User: The target is the alkaline proteinase inhibitor of Photorhabdus laumondii subsp. laumondii.

Target sequence: SSLVLPHASELKGVWQLSDKHQQCDVLLTDHPLPEGSIWSLNGDNDCLAYMFGEVPAGWRPTPDGLTITDEQGSGLAFFAHEPDGWFARFADGRELMIKPNKTSKKNE

Starting antibody Fv: VH: QVQLVESGGGVVRPGRSLRLSCAASGFKLSSHSMNWVRQAPGKGLEWVAYIQKKSSTKYYRDSVKGRFTISRDDSKNTLYLQMNSLRTEDTAVYYCARFRPLVRKRFNSPEDEDVWGLGTTVTVSS VL: DIVMTQSPLSLSVTPGEPASISCRSSQSLLHRNGNNFLDWYLQKPGHSPQLLIYLASNRASGVPDRFSGSGSGTEYTLKISRVEAEDVGVYYCMQRFPFPFTFGQGTKLEIK

This is the structural model for those sequences.
């Protein structure tokens, strides 16, 4: 098969989440949560609530992407991996992008 | 007792630099997004800069972008505003502020209340 | 940038009488979570600003119940049901997210 489901350890780290107006840093961890094979995340709650309409609790790898979730593991946004970034597109026309943060910690 | 104390204001000529400090006590600065807000004499409030908790993400009002830098040192529990290429229109009282979070993950908490310093005065005059 | 416009800019009120301050935004402040990202502040003479109302209608801790906020979208109102001498100062509305955060021009409230 050509489809790849990445492991959480391959995607963990600091990511930049953005829309056309601003960005939020989010830390995707590989620390599991009890619900639904999801892992914890950290970030600025106000910024994340602006992006998603609520404060996300977790994330998981998905085929060809990653998904940001609520506490129960329900998807709030699916980011599809494309050549120039990871994009989530919503029915109302909004688009979010997420990409790995190129910090000194990340580059070492 | 949660407190913010600004320092580093003064009188300088246009084109010079100042660094403002904001010492936080009673809470960990790293756990909160922080802001600088200024108020010119006799004028209203004007937001200046924001730094996101636990990250290097920063935002600025357009008129200071490229001249001012917000930063923090979590080990000293101190927020900074480096102000370069100062102009007369930068004359103001500068407040550091922790804004109440608009939303929380599960609960509103009294520990997340608004906190403002008393301000430090910056005067830029020739 | 979202422009916040307050009305009136100055208000003189007899103690015990009501007061009302309007704030209009150039774009909707109603976000997907159903909240209006609009705060009200009071700056008393010689003091730092203090939060009165957050998310358009919620009183901050310690704020008397004579203060109330309402509105949605682009139109917001702060009401004081019975003005007291300690309410003197300048009132600001502020929008948050997206950046930049912006304040209204301020409304100066004085006692007649």
């Amino acid at each position: 098969s050509s489809l790849v489901l990445p492991h959480a350890s391959e995607l963990k780290g600091v990511w930049q989440l953005s829309d056309k107006h601003q960005q939020c840093d989010v830390l995707l961890t590989d620390h599991p949560l009890p619900e639904g094979s999801i892992w914890s995340l950290n970030g600025d709650n106000d910024c994340l609530a602006y992006m998603f309409g609520e404060v996300p609790a977790g994330w998981r790898p998905t085929p060809d992407g990653l998904t940001i979730t609520d506490e129960q593991g329900s998807g709030l946004a699916f980011f599809a991996h494309e050549p120039d970034g990871w994009f989530a597109r919503f029915a109302d026309g909004r688009e979010l992008m997420i990409k790995p943060n190129k910090t000194s910690k990340k580059n070492e | 007792q949660v407190q913010l104390v600004e320092s580093g204001g003064g009188v300088v000529r246009p084109g010079r630099s100042l660094r403002l400090s904001c010492a936080a006590s009673g809470f960990k600065l790293s756990s909160h997004s922080m802001n600088w807000v200024r108020q010119a004499p006799g004028k209203g409030l004007e937001w200046v800069a924001y730094i996101q908790k636990k990250s290097s993400t920063k935002y600025y009002r357009d008129s200071v972008k490229g001249r001012f830098t917000i930063s923090r040192d979590d080990s000293k529990n101190t927020l900074y505003l480096q102000m370069n290429s100062l102009r007369t229109e930068d004359t103001a009282v500068y407040y550091c502020a922790r804004f109440r979070p608009l939303v929380r993950k599960r609960f509103n908490s009294p520990e997340d209340e608004d906190v403002w310093g008393l301000g430090t005065t910056v005067t830029v005059s020739s | 940038d979202i422009v916040m416009t307050q009305s009136p800019l100055s208000l003189s009120v007899t103690p015990g009488e009501p007061a009302s301050i309007s704030c209009r935004s150039s774009q909707s402040l109603l976000h997907r979570n159903g909240n209006n990202f609009l705060d009200w502040y009071l700056q008393k003479p010689g003091h730092s600003p203090q939060l009165l109302i957050y998310l358009a209608s919620n009183r901050a801790s310690g704020v008397p119940d004579r203060f109330s906020g309402s509105g949605s979208g682009t139109e917001y109102t702060l009401k004081i049901s019975r003005v007291e001498a300690e309410d003197v100062g300048v009132y600001y509305c502020m929008q948050r997210f997206p950046f930049p955060f912006t304040f209204g021009q301020g409304t100066k409230l004085e006692i007649k």

Every structure and binding outcome here is a computed prediction, not a measurement.

The first design combines VH Lys54Gln, VH Phe107Trp and VL His31Leu, with each chain numbered sequentially and binder residues marked VH or VL. Only the histidine has a steady contact, against target Tyr50. Is the effect on affinity positive, negative or null?

Model: Negative, as predicted. No reliable pose emerges, so the contacts cannot show which substitution is responsible. The starting design stays.

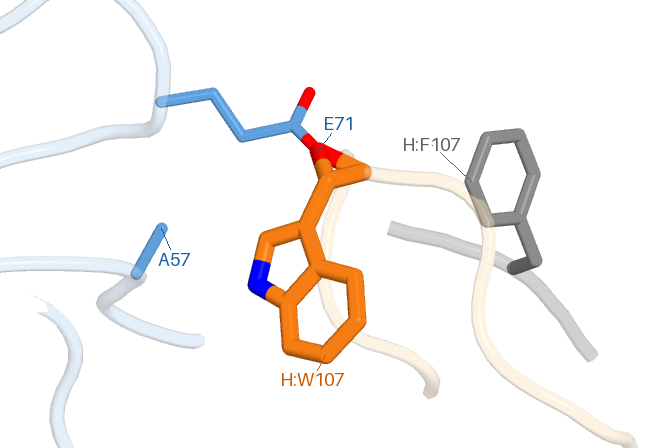
VH Phe107Trp near target Ala57 and Glu71, with the old side chain overlaid in gray, the new one orange and the target blue. Dashes in these pictures mark polar contacts in a single prediction; the discussion ignores those that don't recur across predictions.

User: Next come VH Pro101Ile, VL Arg32Gly and VL Phe97Leu. The proline grazes target Asp46, the arginine hydrogen-bonds to the Met51 backbone near Arg94, and the phenylalanine contacts Gln22, Asp46, Cys47 and Tyr50. Does this weaken or strengthen the association?

Model: It strengthens it in the prediction, making this the best design so far. The pose shifts: VH Ile101 rests on Asn45, VL Leu97 keeps only Tyr50, and VL Gly32 brushes Asp92 and Arg94. VH Leu102 loses its backbone hydrogen bond to Asp46. Removing a positive charge beside Arg94 may help, though no substitution is isolated.

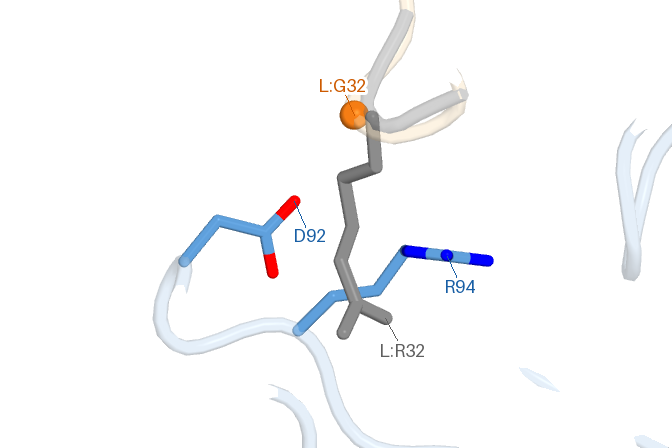
VL Arg32Gly, overlaid near target Asp92 and Arg94.

User: Building on that, take VH Thr57Gln, VH Val103Thr and VL Asn33Met. The threonine grazes Gln23, the valine contacts Ala49 and Glu54, and the asparagine meets Gly53 and bonds to the Tyr50 backbone. Is this a stronger binder?

Model: No, it is predicted to bind about as well, and is not kept. VH Gln57 hydrogen-bonds to Gln23 and VL Met33 reaches Leu76, but the Tyr50 bond goes and VH Thr103 makes only faint contact. Gains and losses may cancel.

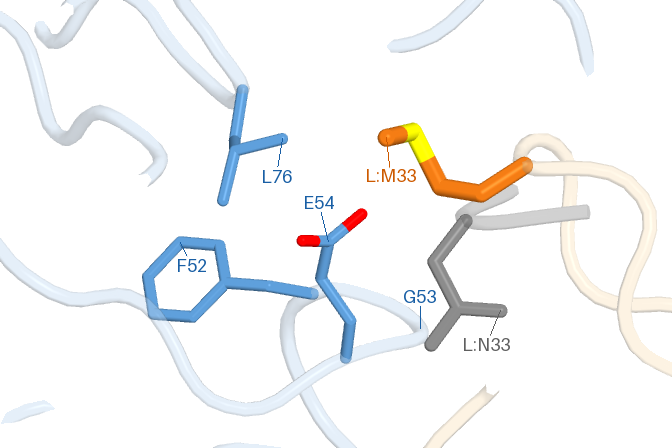
VL Asn33Met, overlaid near target Gly53 and Leu76.

User: VH Ile101 rests on Asn45, and VL Gly32 skims Asp92 and Arg94. Is VH Ile101Leu with VL Gly32Ser expected to enhance or reduce affinity?

Model: It is expected to do neither, so both are dropped. The leucine adds Asp46 and Ala49, and the serine backbone bonds to Arg94. Packing lost elsewhere, at Gly43 and Gly53, may offset this.

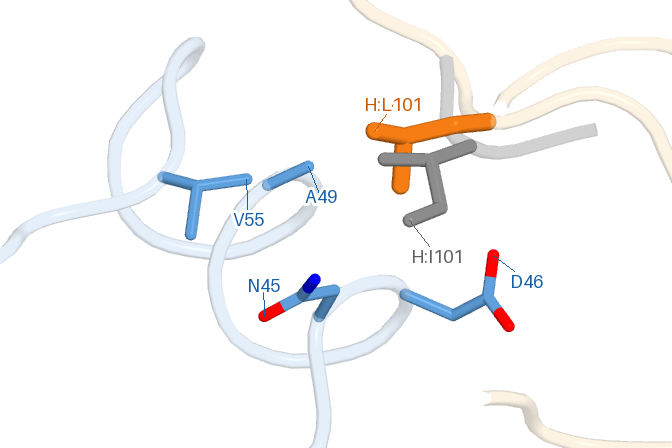
VH Ile101Leu beside target Asn45, Asp46 and Ala49.

User: VL His31 lies against Tyr50 and Arg94, VL Gly32 skims Asp92 and Arg94, and VL Asn33 engages Tyr50 and Gly53. Do VL His31Leu, Gly32Ser and Asn33Lys strengthen the hold on the target?

Model: No, predicted binding gets far weaker, with no dependable pose. Changing three neighbors may unsettle CDR-L1, but there are no contacts to confirm it.

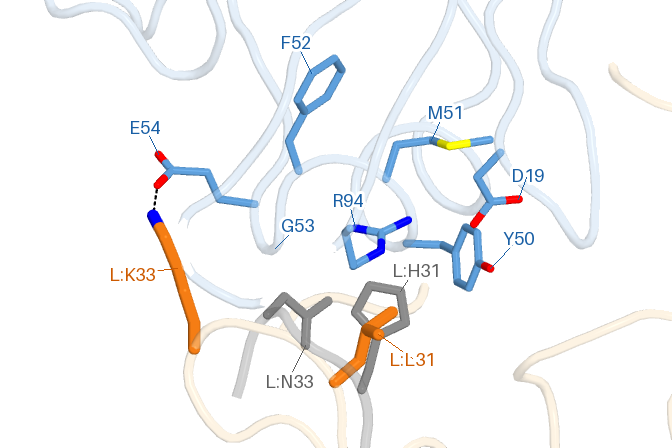
VL Asn33Lys and His31Leu near target Tyr50, Gly53 and Arg94.

User: VH Ile101Pro and VL Gly32Arg restore two starting residues, replacing the isoleucine on Asn45 and the glycine near Arg94. Any binding benefit?

Model: None. The pair is a large predicted liability, and the pose is uncertain. Only VL Phe97Leu remains of the earlier gain, so it seems insufficient alone. Renewed repulsion from Arg94 or lost Asn45 packing could be the cause.

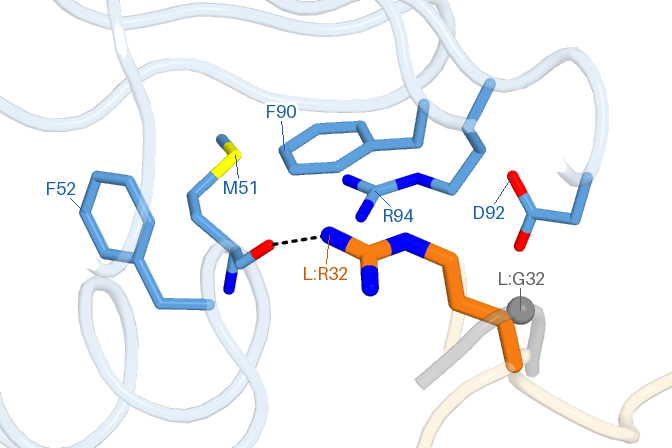
VL Gly32Arg near target Met51, Asp92 and Arg94.

User: Consider VH Thr57Glu, VH Arg104Pro and VL Phe101Tyr. The threonine grazes Gln23, while the others lack steady contacts. Is the effect on affinity positive, negative or null?

Model: Positive, by prediction, and all three carry forward. VH Glu57 lies along Gln23 and hydrogen-bonds to it, VH Pro104 brushes Gly53, and VL Tyr101 brushes Asp46. Glutamine makes the same Gln23 contacts in a design with no net gain, so that bond may not be the whole story. Proline might also stiffen CDR-H3.

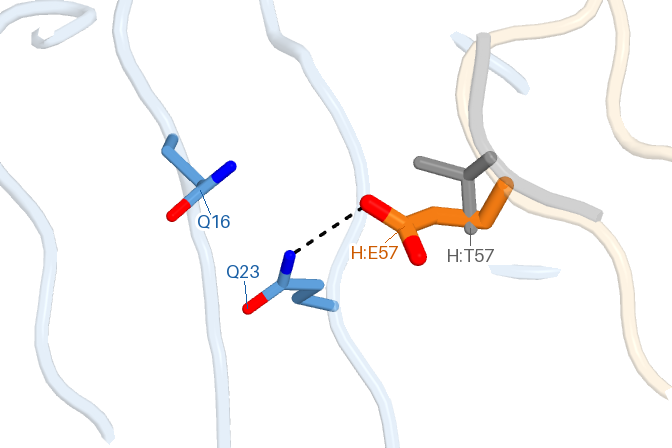
VH Thr57Glu beside target Gln16 and Gln23.

User: VH Ser33 hydrogen-bonds to Asp44, as VH Glu57 does to Gln23. Does VH Ser33His with VH Glu57Thr weaken or strengthen the association?

Model: It weakens it greatly in the model, leaving no trustworthy pose. Threonine is compatible with earlier poses, so I suspect the bulkier histidine crowds Asp44, although the two effects are not separated.

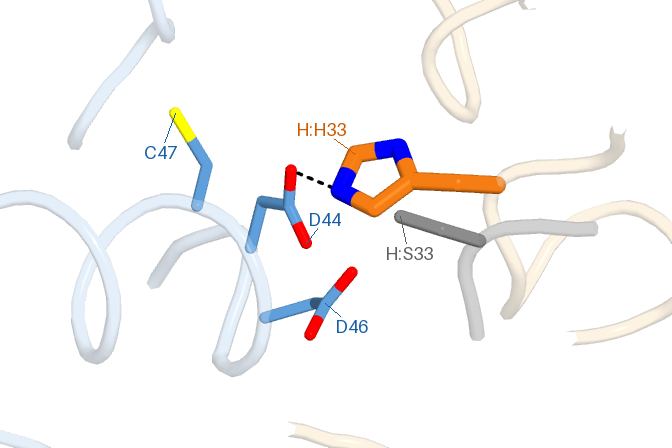
VH Ser33His near target Asp44, Asp46 and Cys47.

User: Now VH Ser31Asp, VL His31Leu and VL Asn33Lys. The serine has no steady partner, the histidine engages Tyr50 and Arg94, and the asparagine sits on Gly53. Is this a stronger binder?

Model: No, it is predicted to be a much weaker one, without a settled pose. The same VL pair appears in an earlier steep loss, which casts suspicion on it without singling out either member.

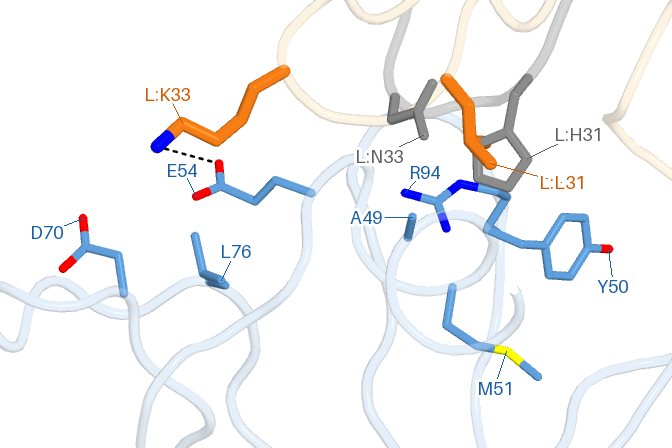
VL His31Leu and Asn33Lys near target Tyr50, Asp70 and Arg94.

User: VL Asn33 sits on Gly53, and VL Tyr101 just reaches Asp46. Are VL Asn33Val and Tyr101Asn expected to enhance or reduce affinity?

Model: They are expected to reduce it sharply. The pose is too uncertain to explain why, though branched valine might distort CDR-L1, or losing the aromatic ring might loosen the antibody's own packing.

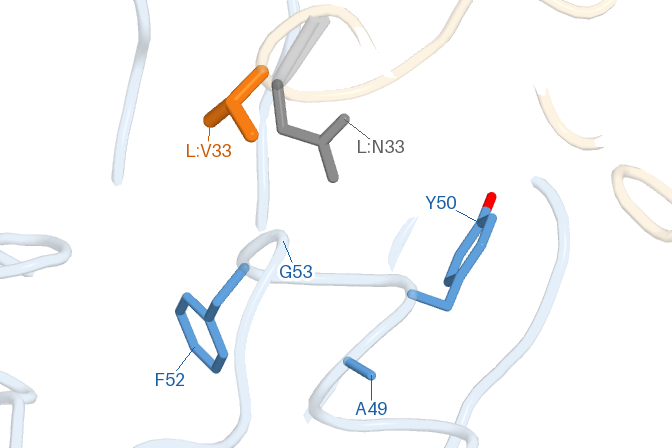
VL Asn33Val near target Tyr50, Phe52 and Gly53.

User: Next are VH Lys53Thr, VH Val103Gly and VL Gly32His. The lysine bonds to Gly43 and Asp44, the valine contacts Ala49 and Glu54, and the glycine skims Asp92 and Arg94. Do they strengthen the hold?

Model: Yes, modelled binding strengthens, giving a new best design so far. VH Thr53 retains the backbone bond to Asp44, VH Gly103 only grazes Val55, and VL His32 settles against Phe90. That ring contact and a more flexible CDR-H3 could both contribute.

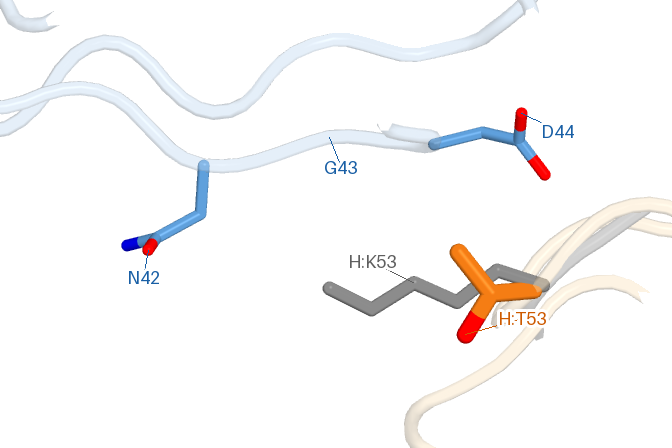
VH Lys53Thr beside target Asn42, Gly43 and Asp44.

User: VL His31 now hydrogen-bonds to Arg94 and the Tyr50 and Gly53 backbones, and touches Phe52. VH His32 has no steady contact. Any binding benefit from VH His32Tyr with VL His31Leu?

Model: Yes, a predicted benefit, and both are kept. VL Leu31 lies against Arg94, VH Tyr32 still has no steady partner, and VH Leu102 regains its backbone bond to Asp46. The leucine appears in three weaker designs, so its effect may depend on neighbors such as VL His32, or its companions may account for the outcomes.

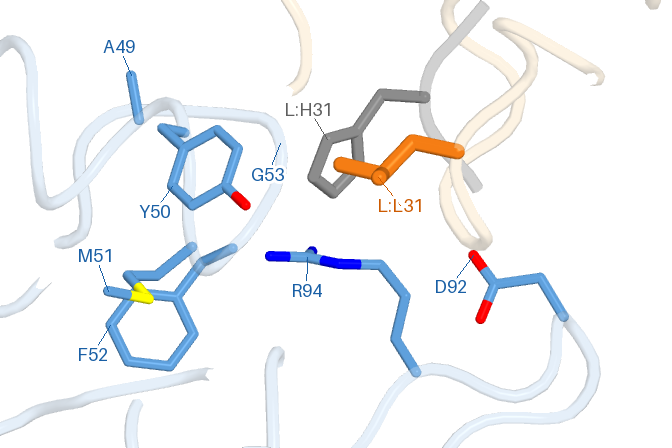
VL His31Leu near target Tyr50, Phe52, Gly53 and Arg94.

User: VL His32 contacts Phe52 and Phe90 and bonds through its backbone to Asp92, while VL Asn33 bonds to the Gly53 backbone. Is the effect of VL His32Gly with Asn33Lys positive, negative or null?

Model: Strongly negative for predicted affinity. The glycine keeps only glancing contacts, while the lysine forms a salt bridge with Asp70 and touches Leu76. The new charge pair apparently cannot replace the lost ring packing and backbone bonds.

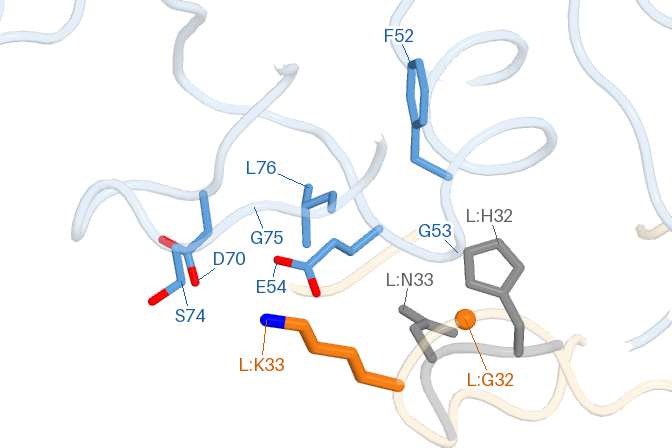
VL His32Gly and Asn33Lys, overlaid near target Phe52, Gly53, Asp70 and Leu76.

User: VH Lys54 rests on Gly43, and VH Gly103 skims Ala49 and Gly53. Do VH Lys54Tyr and Gly103Met weaken or strengthen the association?

Model: They weaken it markedly, as computed. The tyrosine keeps Gly43 and the methionine meets Val55, but VH Leu102 loses its Asp46 bond and Tyr50 packing. The long methionine may displace its neighbor, though the tyrosine could share the blame.

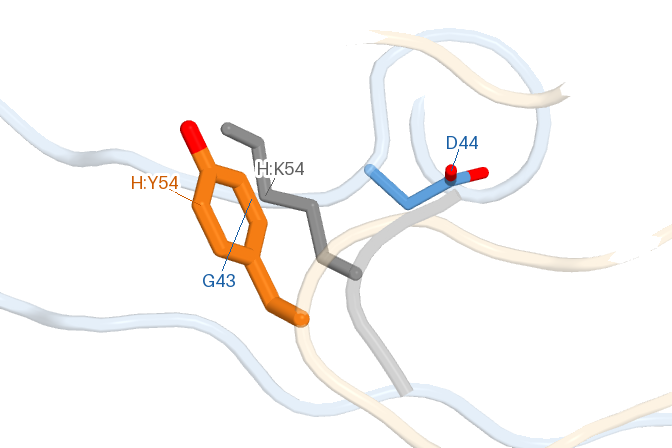
VH Lys54Tyr beside target Gly43 and Asp44.

User: VH Arg100 grazes Asp46, and VL Pro98 lies against His21. Is the design with VH Arg100Lys and VL Pro98Ala a stronger binder?

Model: No, it is predicted to be far weaker. Both new residues keep those contacts, yet VH Leu102 loses its Asp46 bond and its packing against Ala49 and Tyr50. The original residues may support loop shape.

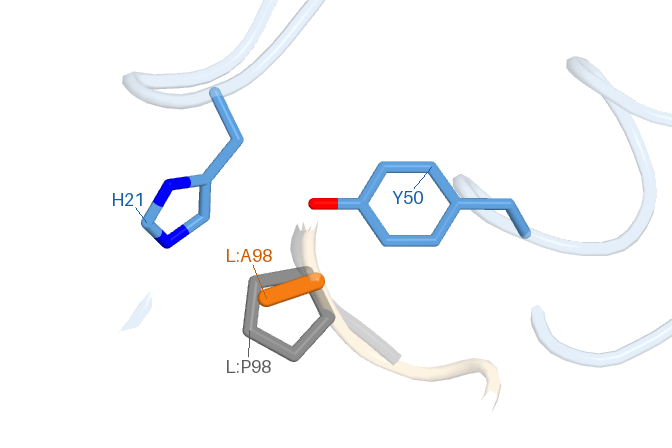
VL Pro98Ala beside target His21 and Tyr50.

User: VL Leu30 brushes Asp92, VL Leu31 contacts Arg94, and VL His32 engages Phe52, Phe90 and Asp92. Are VL Leu30Val, Leu31Gly and His32Gly expected to enhance or reduce affinity?

Model: They are expected to reduce it. The valine has no steady contact, the glycines touch only lightly, and VH Leu102 again loses its Asp46 bond. Stripping these side chains probably costs packing and loosens the loop.

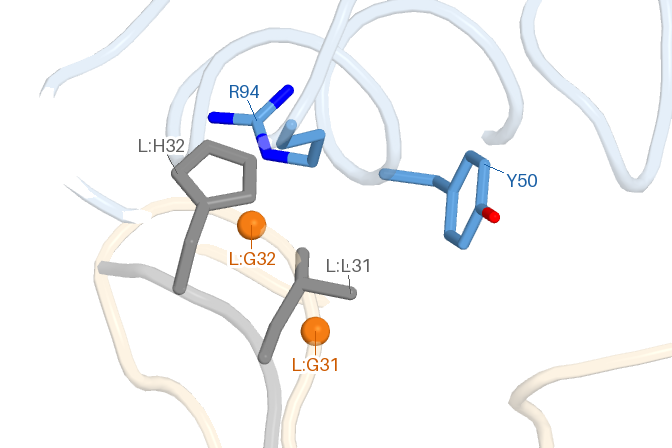
VL His32Gly and Leu31Gly, overlaid near target Tyr50 and Arg94.

User: Neither VH Lys58 nor VH Phe107 steadily touches the target. Do VH Lys58Thr and Phe107Arg strengthen the hold?

Model: Yes, predicted binding strengthens, and this becomes the best design so far. Neither new residue makes a steady contact, so the interface does not explain the gain.

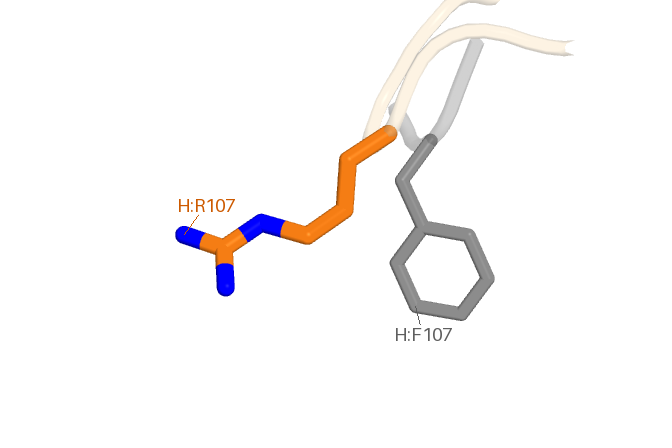
VH Phe107Arg, with no target residue close enough to draw.

User: VH Leu102 contacts Asp46 and Tyr50, with a backbone bond to Asp46, and VL Asn33 bonds to the Gly53 backbone. Any binding benefit from VH Leu102Tyr with VL Asn33Tyr?

Model: None. They are a major predicted liability. VH Tyr102 keeps Tyr50 but loses Asp46. VL Tyr33 bonds to the Tyr50 backbone and contacts Phe52 and Gly53, while VL Asn35 and VL Phe37 lose Gly53. The larger rings may push neighboring contacts apart.

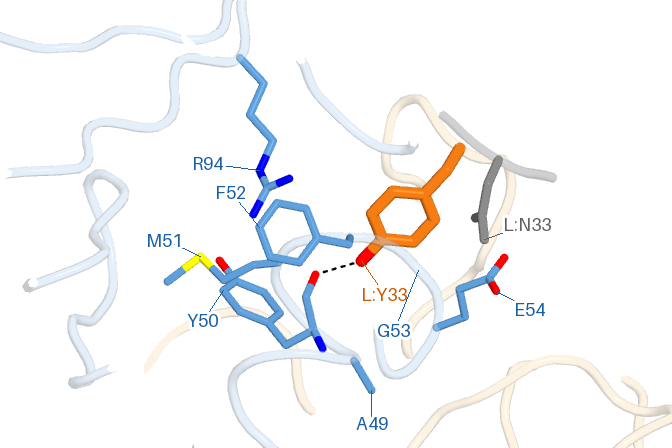
VL Asn33Tyr near target Tyr50, Phe52 and Gly53.

User: Which design is best overall?

Model: The one that adds VH Lys58Thr and Phe107Arg. It is predicted to bind far better than the start, with a confidently modelled interface. It also carries VH His32Tyr, Lys53Thr, Thr57Glu, Pro101Ile, Val103Gly and Arg104Pro, and VL His31Leu, Arg32His, Phe97Leu and Phe101Tyr.

Final sequence: VH: QVQLVESGGGVVRPGRSLRLSCAASGFKLSSYSMNWVRQAPGKGLEWVAYIQTKSSETYYRDSVKGRFTISRDDSKNTLYLQMNSLRTEDTAVYYCARFRILGPKRRNSPEDEDVWGLGTTVTVSS VL: DIVMTQSPLSLSVTPGEPASISCRSSQSLLLHNGNNFLDWYLQKPGHSPQLLIYLASNRASGVPDRFSGSGSGTEYTLKISRVEAEDVGVYYCMQRLPFPYTFGQGTKLEIK

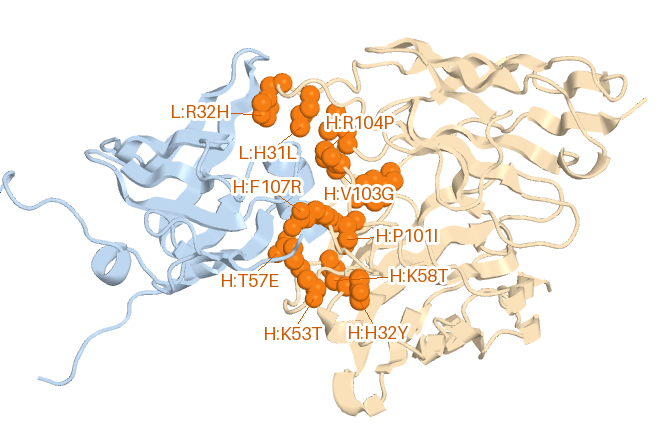
The whole final complex, with the target pale blue, the binder pale orange and side chains that differ from the start as orange spheres.

User: What does this target want from a binder?

Model: The predictions favor polar partners for its acidic Asp44 and Asp46. Small VH Ser33 and the VH Thr53 backbone bond to Asp44, while Asp46 takes a salt bridge from VL Arg96 and a backbone bond from VH Leu102. VH Gln52, Glu57 and Tyr59 supply hydrogen bonds to target Gln23.

They also favor moderately sized nonpolar side chains: VH Ile101 on Asn45, VH Leu102 and VL Leu97 on Tyr50, VL Pro98 on His21, and VL Leu31 on Arg94. VL His32 offers a ring to Phe52 and Phe90, and compact VL Asn33 and VL Asn35 bond to the Gly53 backbone.

Because substitutions come in groups, the warnings are inferences. The predictions argue against arginine at VL 32 beside Arg94, paired glycines at VL 31 and 32, and lysine, valine or tyrosine at VL 33. They also disfavor bulky replacements at VH 33, 102 and 103, and changing VH Arg100 together with VL Pro98, even when their direct contacts survive.